Substitutions in a minibinder against a bacterial cupin

The target is a cupin domain-containing protein from bacteria.

Target sequence: MILGTPDTIPGEQDSESHGGKGEYFVRTLLDKVPGSAFKYVRDLTLYPGSSIGEHLHSGDEEIYFIISGTGVMVVDGEECVVGPGSAILTQSGSRHGLRNEGAEDLRIFVACAKIAS

Starting binder sequence: MAAEEFLGSFRFEYRAADGNLVDVKIRIWESEEDGRRTVVGDIERTEDGRTTYYRMVLEFEDGRLVRLESSVPSESLEEVARALLERAERFRSI

Predicted structure:
Amino acid sequence: MILGTPDTIPGEQDSESHGGKGEYFVRTLLDKVPGSAFKYVRDLTLYPGSSIGEHLHSGDEEIYFIISGTGVMVVDGEECVVGPGSAILTQSGSRHGLRNEGAEDLRIFVACAKIAS
Amino acid sequence: MAAEEFLGSFRFEYRAADGNLVDVKIRIWESEEDGRRTVVGDIERTEDGRTTYYRMVLEFEDGRLVRLESSVPSESLEEVARALLERAERFRSI
Repeated sequence: MILGTPDTIPGEQDSESHGGKGEYFVRTLLDKVPGSAFKYVRDLTLYPGSSIGEHLHSGDEEIYFIISGTGVMVVDGEECVVGPGSAILTQSGSRHGLRNEGAEDLRIFVACAKIAS
Repeated sequence: MAAEEFLGSFRFEYRAADGNLVDVKIRIWESEEDGRRTVVGDIERTEDGRTTYYRMVLEFEDGRLVRLESSVPSESLEEVARALLERAERFRSI
């Protein structure tokens, strides 16, 4: 069993991800597990008014799953409002970003996987 | 793809040995060219209303750190390099 739990894994507060606005909290629950296709698994809270700037995924793909709150997801310039229970896949070669334009915390599950060649 | 990209920023505070509160802000940039990845930290250190600027450059080949260049004082070099490396990895993909 390979287990990451918030009971033993602290998070960090970072800012201006990829040129976005404001601050967010991130806890990396699984990271660089040997032999795994997953690069990481994270629990991320994007505070009101904050954003993750648009950036390219290359050689990997990533899921954002919305746990709570509402956001504006951007993939390759196309915007969509997303809320709890939504899953957004950004495939290798695509750009994505996420904005919290609301008044509540936007909490997401993040999983990123390598693309086998 | 030699374009330099801003990855993000972080800040922290610590209390110096003389009891003064020190505020540090680091902005992180990345570029990649010919299989070599470069991470740059622009560092602002503020103590008693005075701001000092430092720069740190980390260069990687095949995922391994091969060069470190810095204006950060030697007594802080290792701690700043570790913080920059950890944050650069987290910022790269999100």

All structures and binding changes here come from a computational model judging predicted interfaces, and none is measured.

Step 1. The substitution is L7->A, in the binder's first strand, where L7 forms a backbone-to-backbone hydrogen bond with target H18. Computed binding goes down sharply, and the variant has no reliable placement on the target. Alanine can make the same backbone bond, so the leucine side chain may be needed to hold the strand in position. The starting design remains the parent sequence.

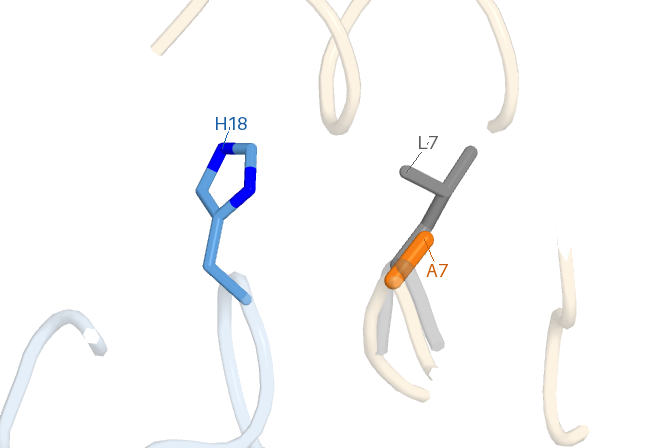
L7->A beside target H18, with the old side chain in gray, the new one in orange and target residues in blue. Dashes in these pictures mark polar contacts in a single prediction; a bond that most other predictions lack is treated as absent in the text.

Step 2. M1->Q at the binder's N-terminus comes with R55->L in its fourth strand. Neither original residue keeps a steady contact with the target. The pair ranks far lower than the parent sequence and is dropped. The model cannot settle on a bound arrangement, and the contacts explain neither the loss nor which substitution causes it.

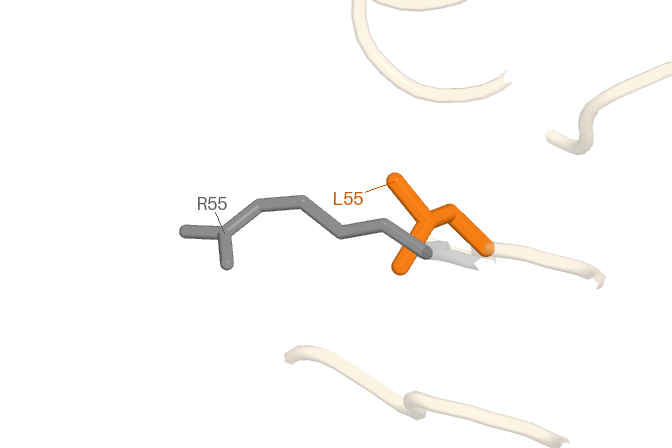
R55->L, overlaid on the parent's pose, with no target residue near enough to draw.

Step 3. R87->D and I94->F are made together. R87, on the binder's helix, forms salt bridges with target E12 and D14. I94, the C-terminal residue, rests against target Y24, L44 and I52, while its backbone hydrogen-bonds to Y40, H55 and H96. The pair is predicted to destabilize the complex greatly and is discarded. No dependable pose emerges. Aspartate could repel the acidic patch and phenylalanine could crowd the pocket, but their effects cannot be separated.

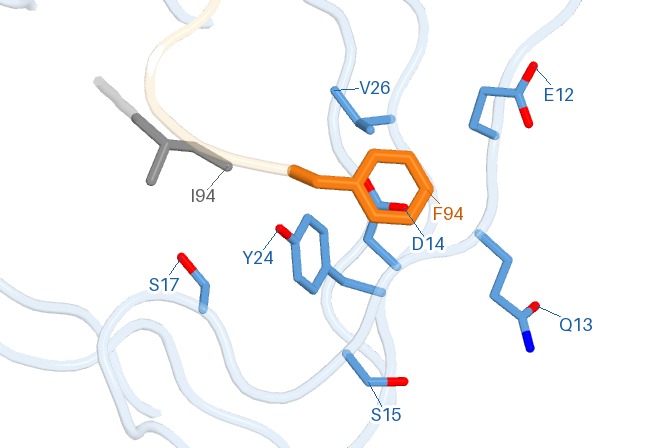
I94->F, overlaid on the parent's pose, with target residues including E12, D14, S17, Y24 and V26.

Step 4. F6->S replaces a ring on the binder's first strand that lies against target E16 and G19. Computed binding is essentially unchanged, and the parent sequence stays. Serine only grazes target E16, H18 and G19. Binder F91 also loses its contact with target S17, and I94 its bonds to target Y40 and H96. The phenyl ring by itself seems to add little.

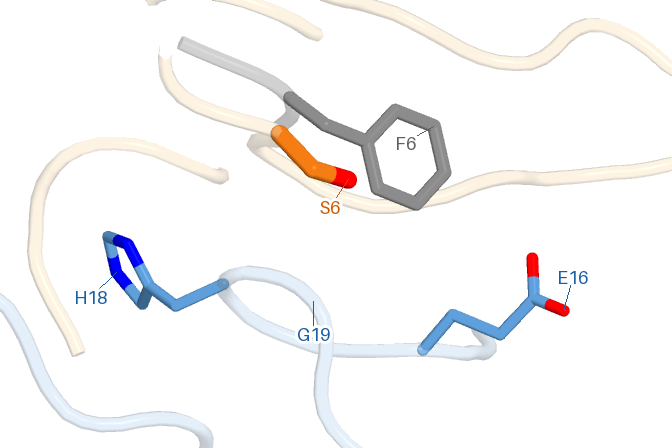
F6->S with target E16, H18 and G19.

Step 5. I94->R changes only the binder's terminal residue, whose side chain sits among target Y24, L44 and I52. This variant is predicted to bind far more weakly and is set aside. Its position on the target is uncertain. A long, charged side chain is probably a poor match for these largely nonpolar neighbours.

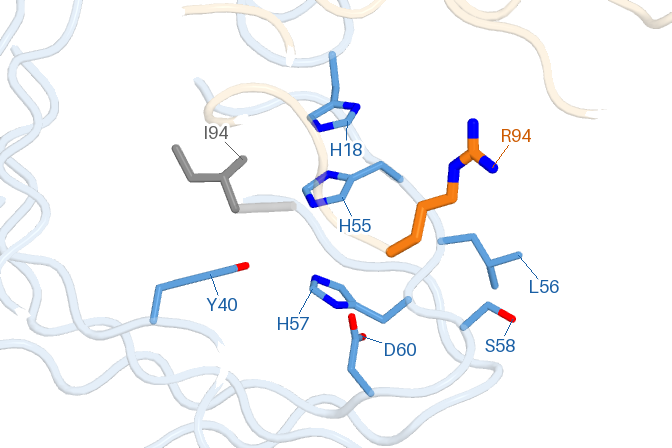
I94->R, overlaid on the parent's pose, with target residues including H18, Y40, H55, H57 and D60.

Step 6. G8->L is paired with R90->V. Binder G8, in the first strand, just brushes target S15 through H18. R90, on the helix, lies against target E12 and V26 and forms a salt bridge with D14. Computed binding goes down steeply, so neither is kept. The model finds no convincing pose. Leucine adds bulk close to the target and valine removes a positive charge, and either could be responsible.

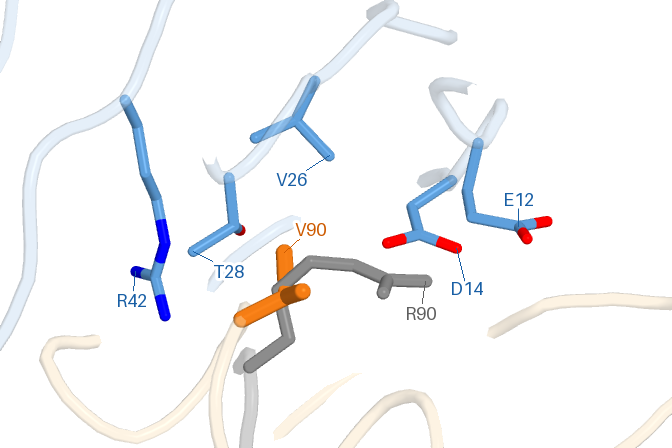
R90->V, overlaid on the parent's pose, with target E12, D14, V26, T28 and R42.

Step 7. S9->P alters a binder strand residue that pairs its backbone with target S15 and also hydrogen-bonds to E16. The variant ranks far lower and is not carried forward. It has no well-defined binding mode. Proline lacks an amide hydrogen and restricts the backbone, which plausibly disrupts the strand pairing.

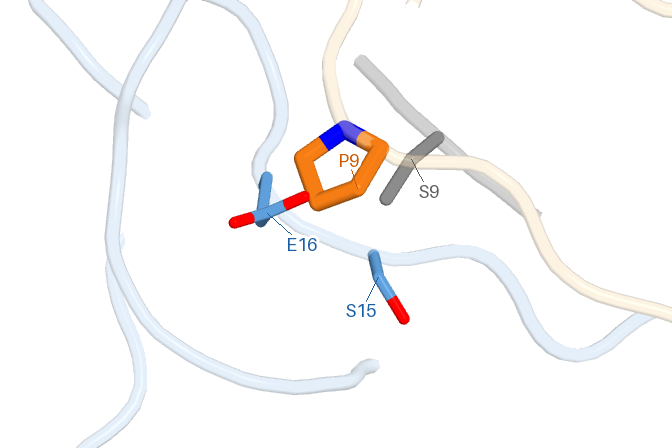
S9->P, overlaid on the parent's pose, with target S15 and E16.

Step 8. R90->H acts alone on the binder arginine that bridges to target D14 and touches E12 and V26. It is predicted to destabilize the complex, and the parent sequence stands. The pose is too uncertain to assign contacts. Histidine is shorter and mostly uncharged at neutral pH, so this acidic surface probably favors arginine's reach and charge.

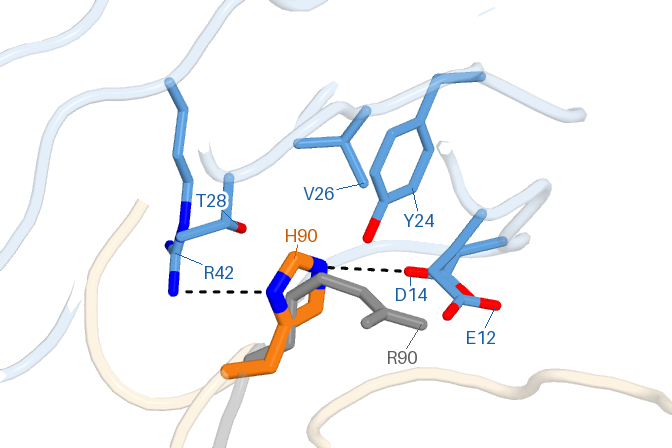
R90->H with target E12, D14, Y24, V26, T28 and R42.

Step 9. S9->Y and R87->H change the binder's strand and helix at once. S9 bonds to target S15 and E16, and R87 pairs with target E12 and D14. Computed binding goes down, and both are left behind. No trustworthy placement is found. Extra bulk at position 9 or lost charge at position 87 could account for this.

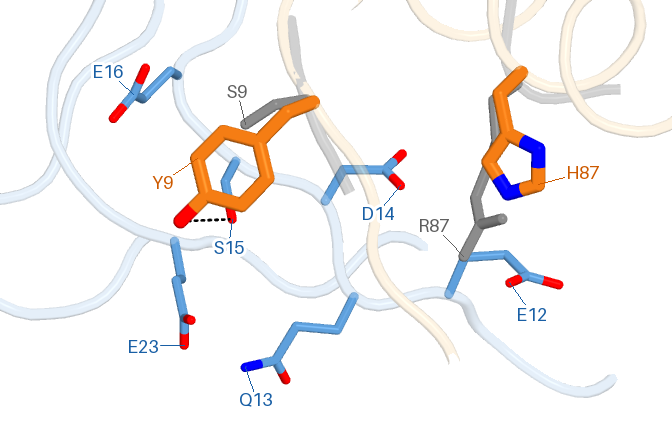
S9->Y and R87->H with target E12 through E16 and E23.

Step 10. S9->R comes with I94->G, again changing the binder serine beside target S15 and E16, along with the isoleucine against target Y24, L44 and I52. The pair is predicted to bind much more weakly and is rejected. The model cannot place it with confidence. Glycine would leave the pocket unfilled, though the arginine may share the blame.

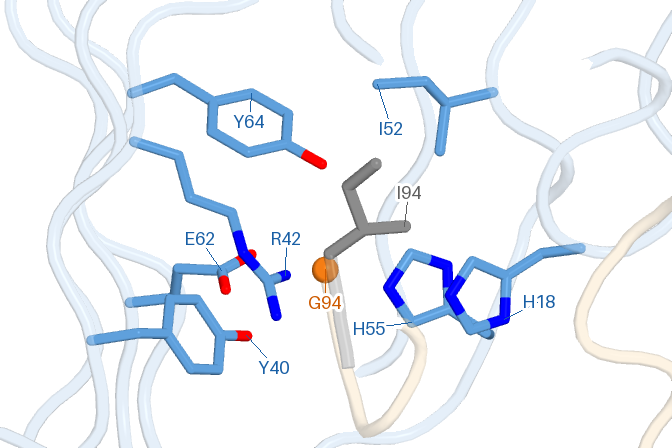
I94->G with target residues including H18, Y40, R42, I52 and H55.

Step 11. R27->N changes a residue in the binder's second strand that makes only glancing contact with target E16. It ranks far lower, and the starting design is still the parent sequence. The bound arrangement becomes uncertain. So light a contact hardly explains the drop, although arginine might attract E16 from a distance or support the binder's sheet.

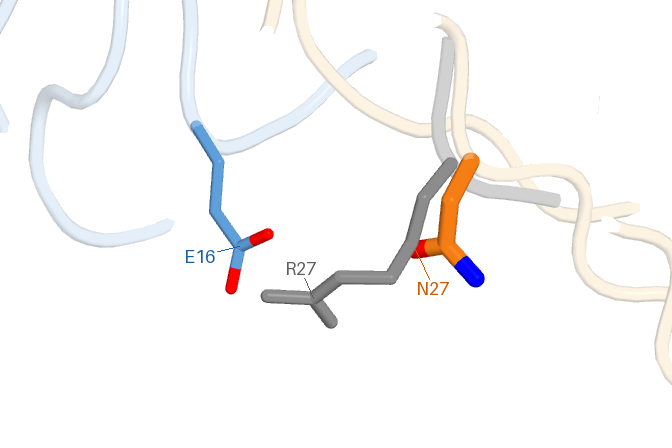
R27->N with target E16.

Step 12. F6->Y adds a hydroxyl to the binder ring that lies against target E16 and G19. Computed binding goes up, and this variant becomes the parent sequence. Tyrosine keeps both contacts and adds a hydrogen bond to E16, while binder F91 loses touch with target S17. Since serine made no difference here, the benefit likely comes from a polar group held out far enough to bond with E16.

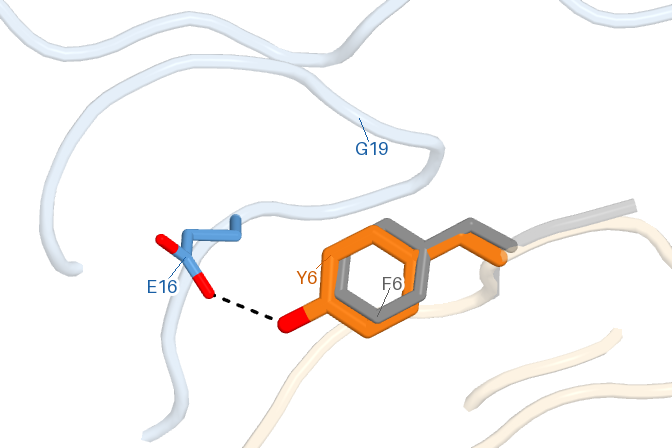
F6->Y with target E16 and G19.

Step 13. R87->K exchanges one basic residue for another on the binder's helix, where arginine lies against target E12 and forms salt bridges with E12 and D14. The substitution is predicted to stabilize the complex and joins Y6 in the parent sequence. Lysine keeps the salt bridges without pressing against E12. Its slimmer tip may fit the acidic patch more easily, though the contacts show no clear gain.

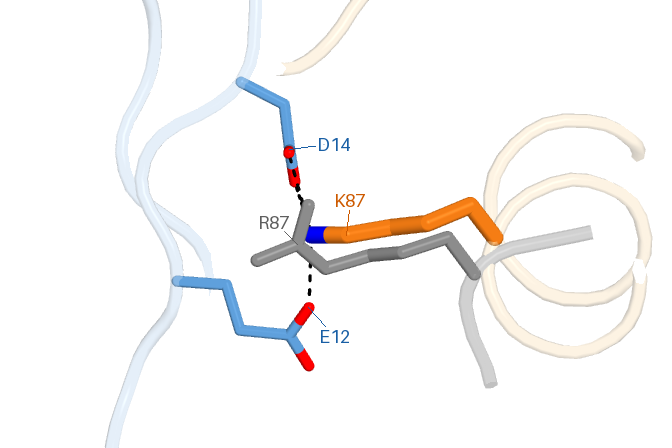
R87->K with target E12 and D14.

Step 14. E4->L, in the binder's N-terminal loop, is combined with R55->L in its fourth strand. Neither position has a lasting contact with the target. The variant is predicted to bind more tightly, and both leucines enter the parent sequence. They make no steady contacts either, but binder R90 gains a backbone hydrogen bond to target R42. The effect is presumably indirect and cannot be assigned to either leucine. R55->L also appeared in step 2, so that loss may reflect M1->Q or the different background.

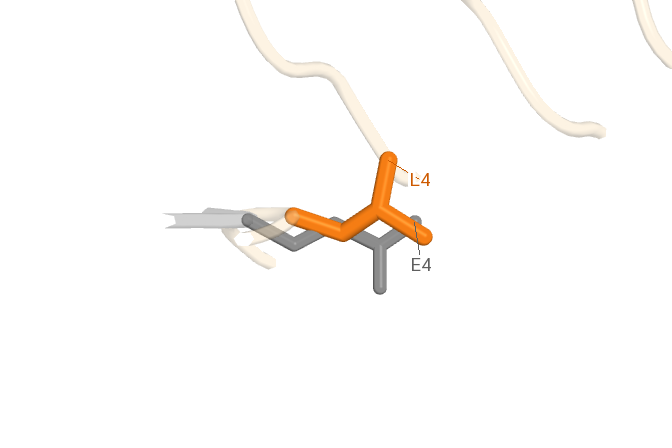
E4->L, with no target residue near enough to draw.

Step 15. I94->L moves the branch point of the binder's terminal side chain. In the current parent sequence, I94 touches target Y24, L44 and H55, and its backbone bonds to Y40, H55, H57, Y64 and H96. Computed binding goes down sharply, so isoleucine stays. Leucine keeps Y24 and L44 and picks up R42 and I52, but loses the packing against H55 and the bond to Y40. The pocket appears to select for shape as well as hydrophobicity.

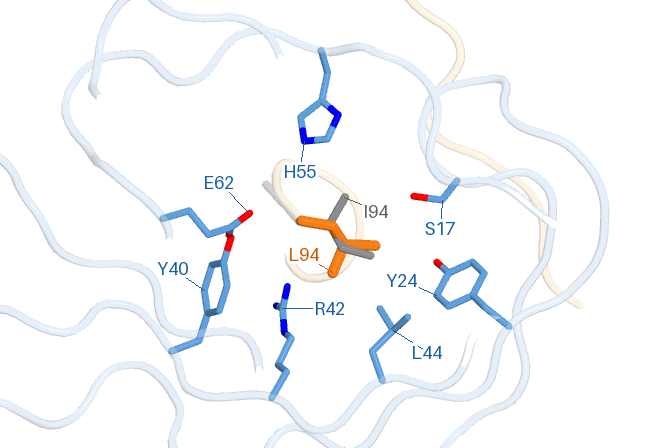
I94->L with target residues including Y24, Y40, R42, L44 and H55.

Step 16. L7->Y puts a ring on the binder residue whose backbone pairs with target H18. The variant ranks far lower and is discarded. That pairing survives, but binder F91 loses its own backbone bond to H18. With alanine also disfavored, leucine may be the size that keeps the strand and helix aligned around H18.

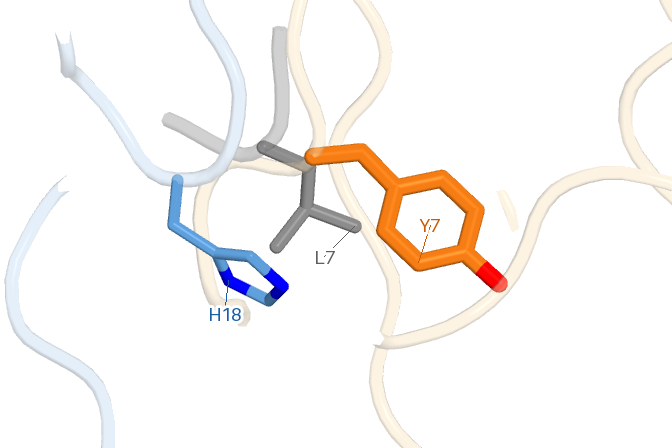
L7->Y with target H18.

Step 17. E5->S accompanies I94->M. Binder E5, in the first strand, has no steady target contact in this parent, while I94 nestles against target Y24, L44 and H55. The pair is predicted to bind more weakly and is not kept. Serine makes no lasting contact. Methionine touches target H18, Y24, L44 and I52 but loses the H55 packing and the backbone bond to H57. Binder R90 also loses its bond to target R42, and S93 its side-chain bond to target Y40. A reseated C-terminus is a plausible cause, although E5->S may contribute.

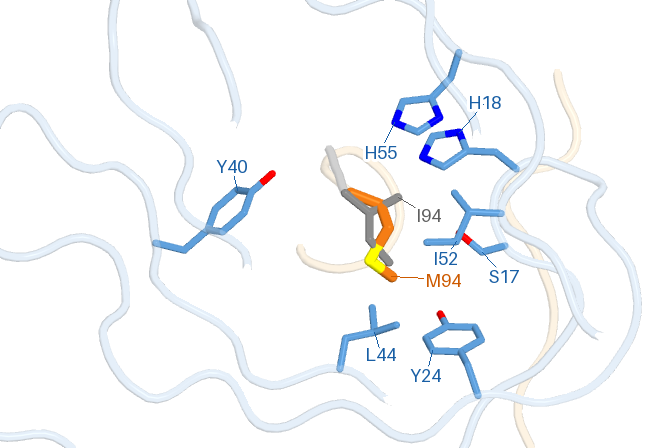
I94->M with target residues including H18, Y24, L44, I52 and H55.

Step 18. Y6->F and K87->R restore the starting residues at these binder positions. Y6 hydrogen-bonds to target E16 and lies against E16 and G19, and K87 bridges to target E12 and D14. The reversal is predicted to destabilize the complex strongly, and the parent sequence is retained. The ring contacts and salt bridges persist, but the E16 hydrogen bond disappears, as does the bond from binder R90 to target R42. Added packing against target E12, V26 and I52 evidently does not compensate, in line with steps 12 and 13.

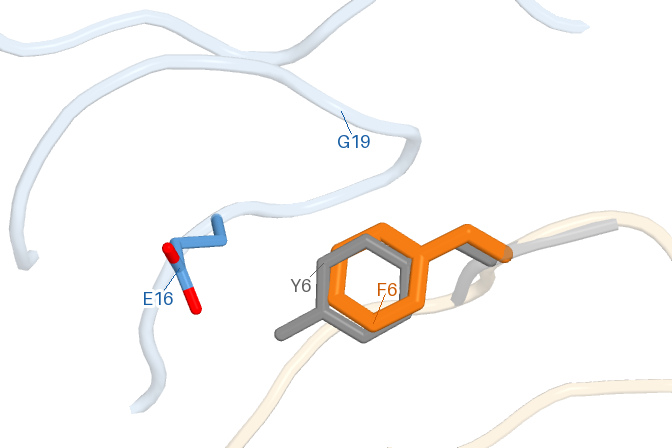
Y6->F with target E16 and G19.

Step 19. Y6->I puts a branched aliphatic side chain in place of the binder tyrosine that bonds to target E16 and covers G19. Computed binding goes down by a wide margin, and tyrosine stays. Isoleucine touches only G19 and the pose shifts, costing binder S93 its side-chain bond to target Y40 and I94 its bonds to target Y40 and H57. Losing the E16 bond probably matters, and because serine was tolerated earlier, isoleucine's shape may add a penalty.

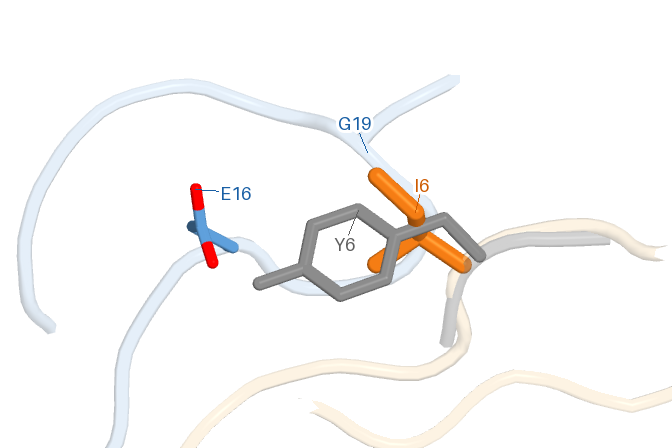
Y6->I with target E16 and G19.

The best design is the one from step 14, carrying E4->L, F6->Y, R55->L and R87->K. It ranks far higher than the start, and its interface is predicted with confidence.

Final binder sequence: MAALEYLGSFRFEYRAADGNLVDVKIRIWESEEDGRRTVVGDIERTEDGRTTYYLMVLEFEDGRLVRLESSVPSESLEEVARALLEKAERFRSI

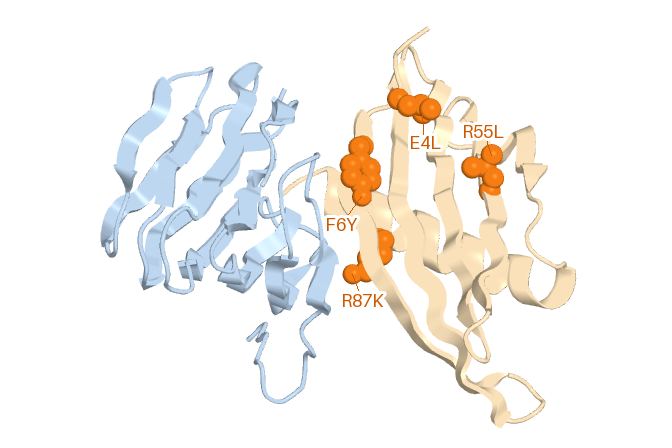
The whole final complex, with the target in pale blue, the binder in pale orange and side chains that differ from the start as orange spheres.

The predictions favor a binder that holds this target with a strand, a helix and its C-terminus. On the strand, the backbones of S9 and L7 pair with target S15 and H18. Position 6 does best as tyrosine, bonding to target E16. Leucine is preferred at position 7 over both alanine and tyrosine, and proline should be avoided at position 9. G8 and the nearby R27 are safest left alone, though G8 is only tested in a pair.

On the helix, the model favors positive charge facing the target's acidic residues: lysine at 87 for E12 and D14, and arginine at 90 for E12 and D31. Every variant lacking either charge ranks lower. In the final model, binder E89 also pairs with target K32, and the backbones of F91 and R92 bond to target H18.

At the C-terminus, binder S93 bonds to target Y40 and R42, and I94 fits against target Y24, L44 and H55 with its backbone held by the surrounding histidines and tyrosines. Every variant that replaces this isoleucine ranks lower, even with leucine, so the predictions favor keeping its exact shape. Away from the interface, leucines at binder positions 4 and 55 are favored as a pair.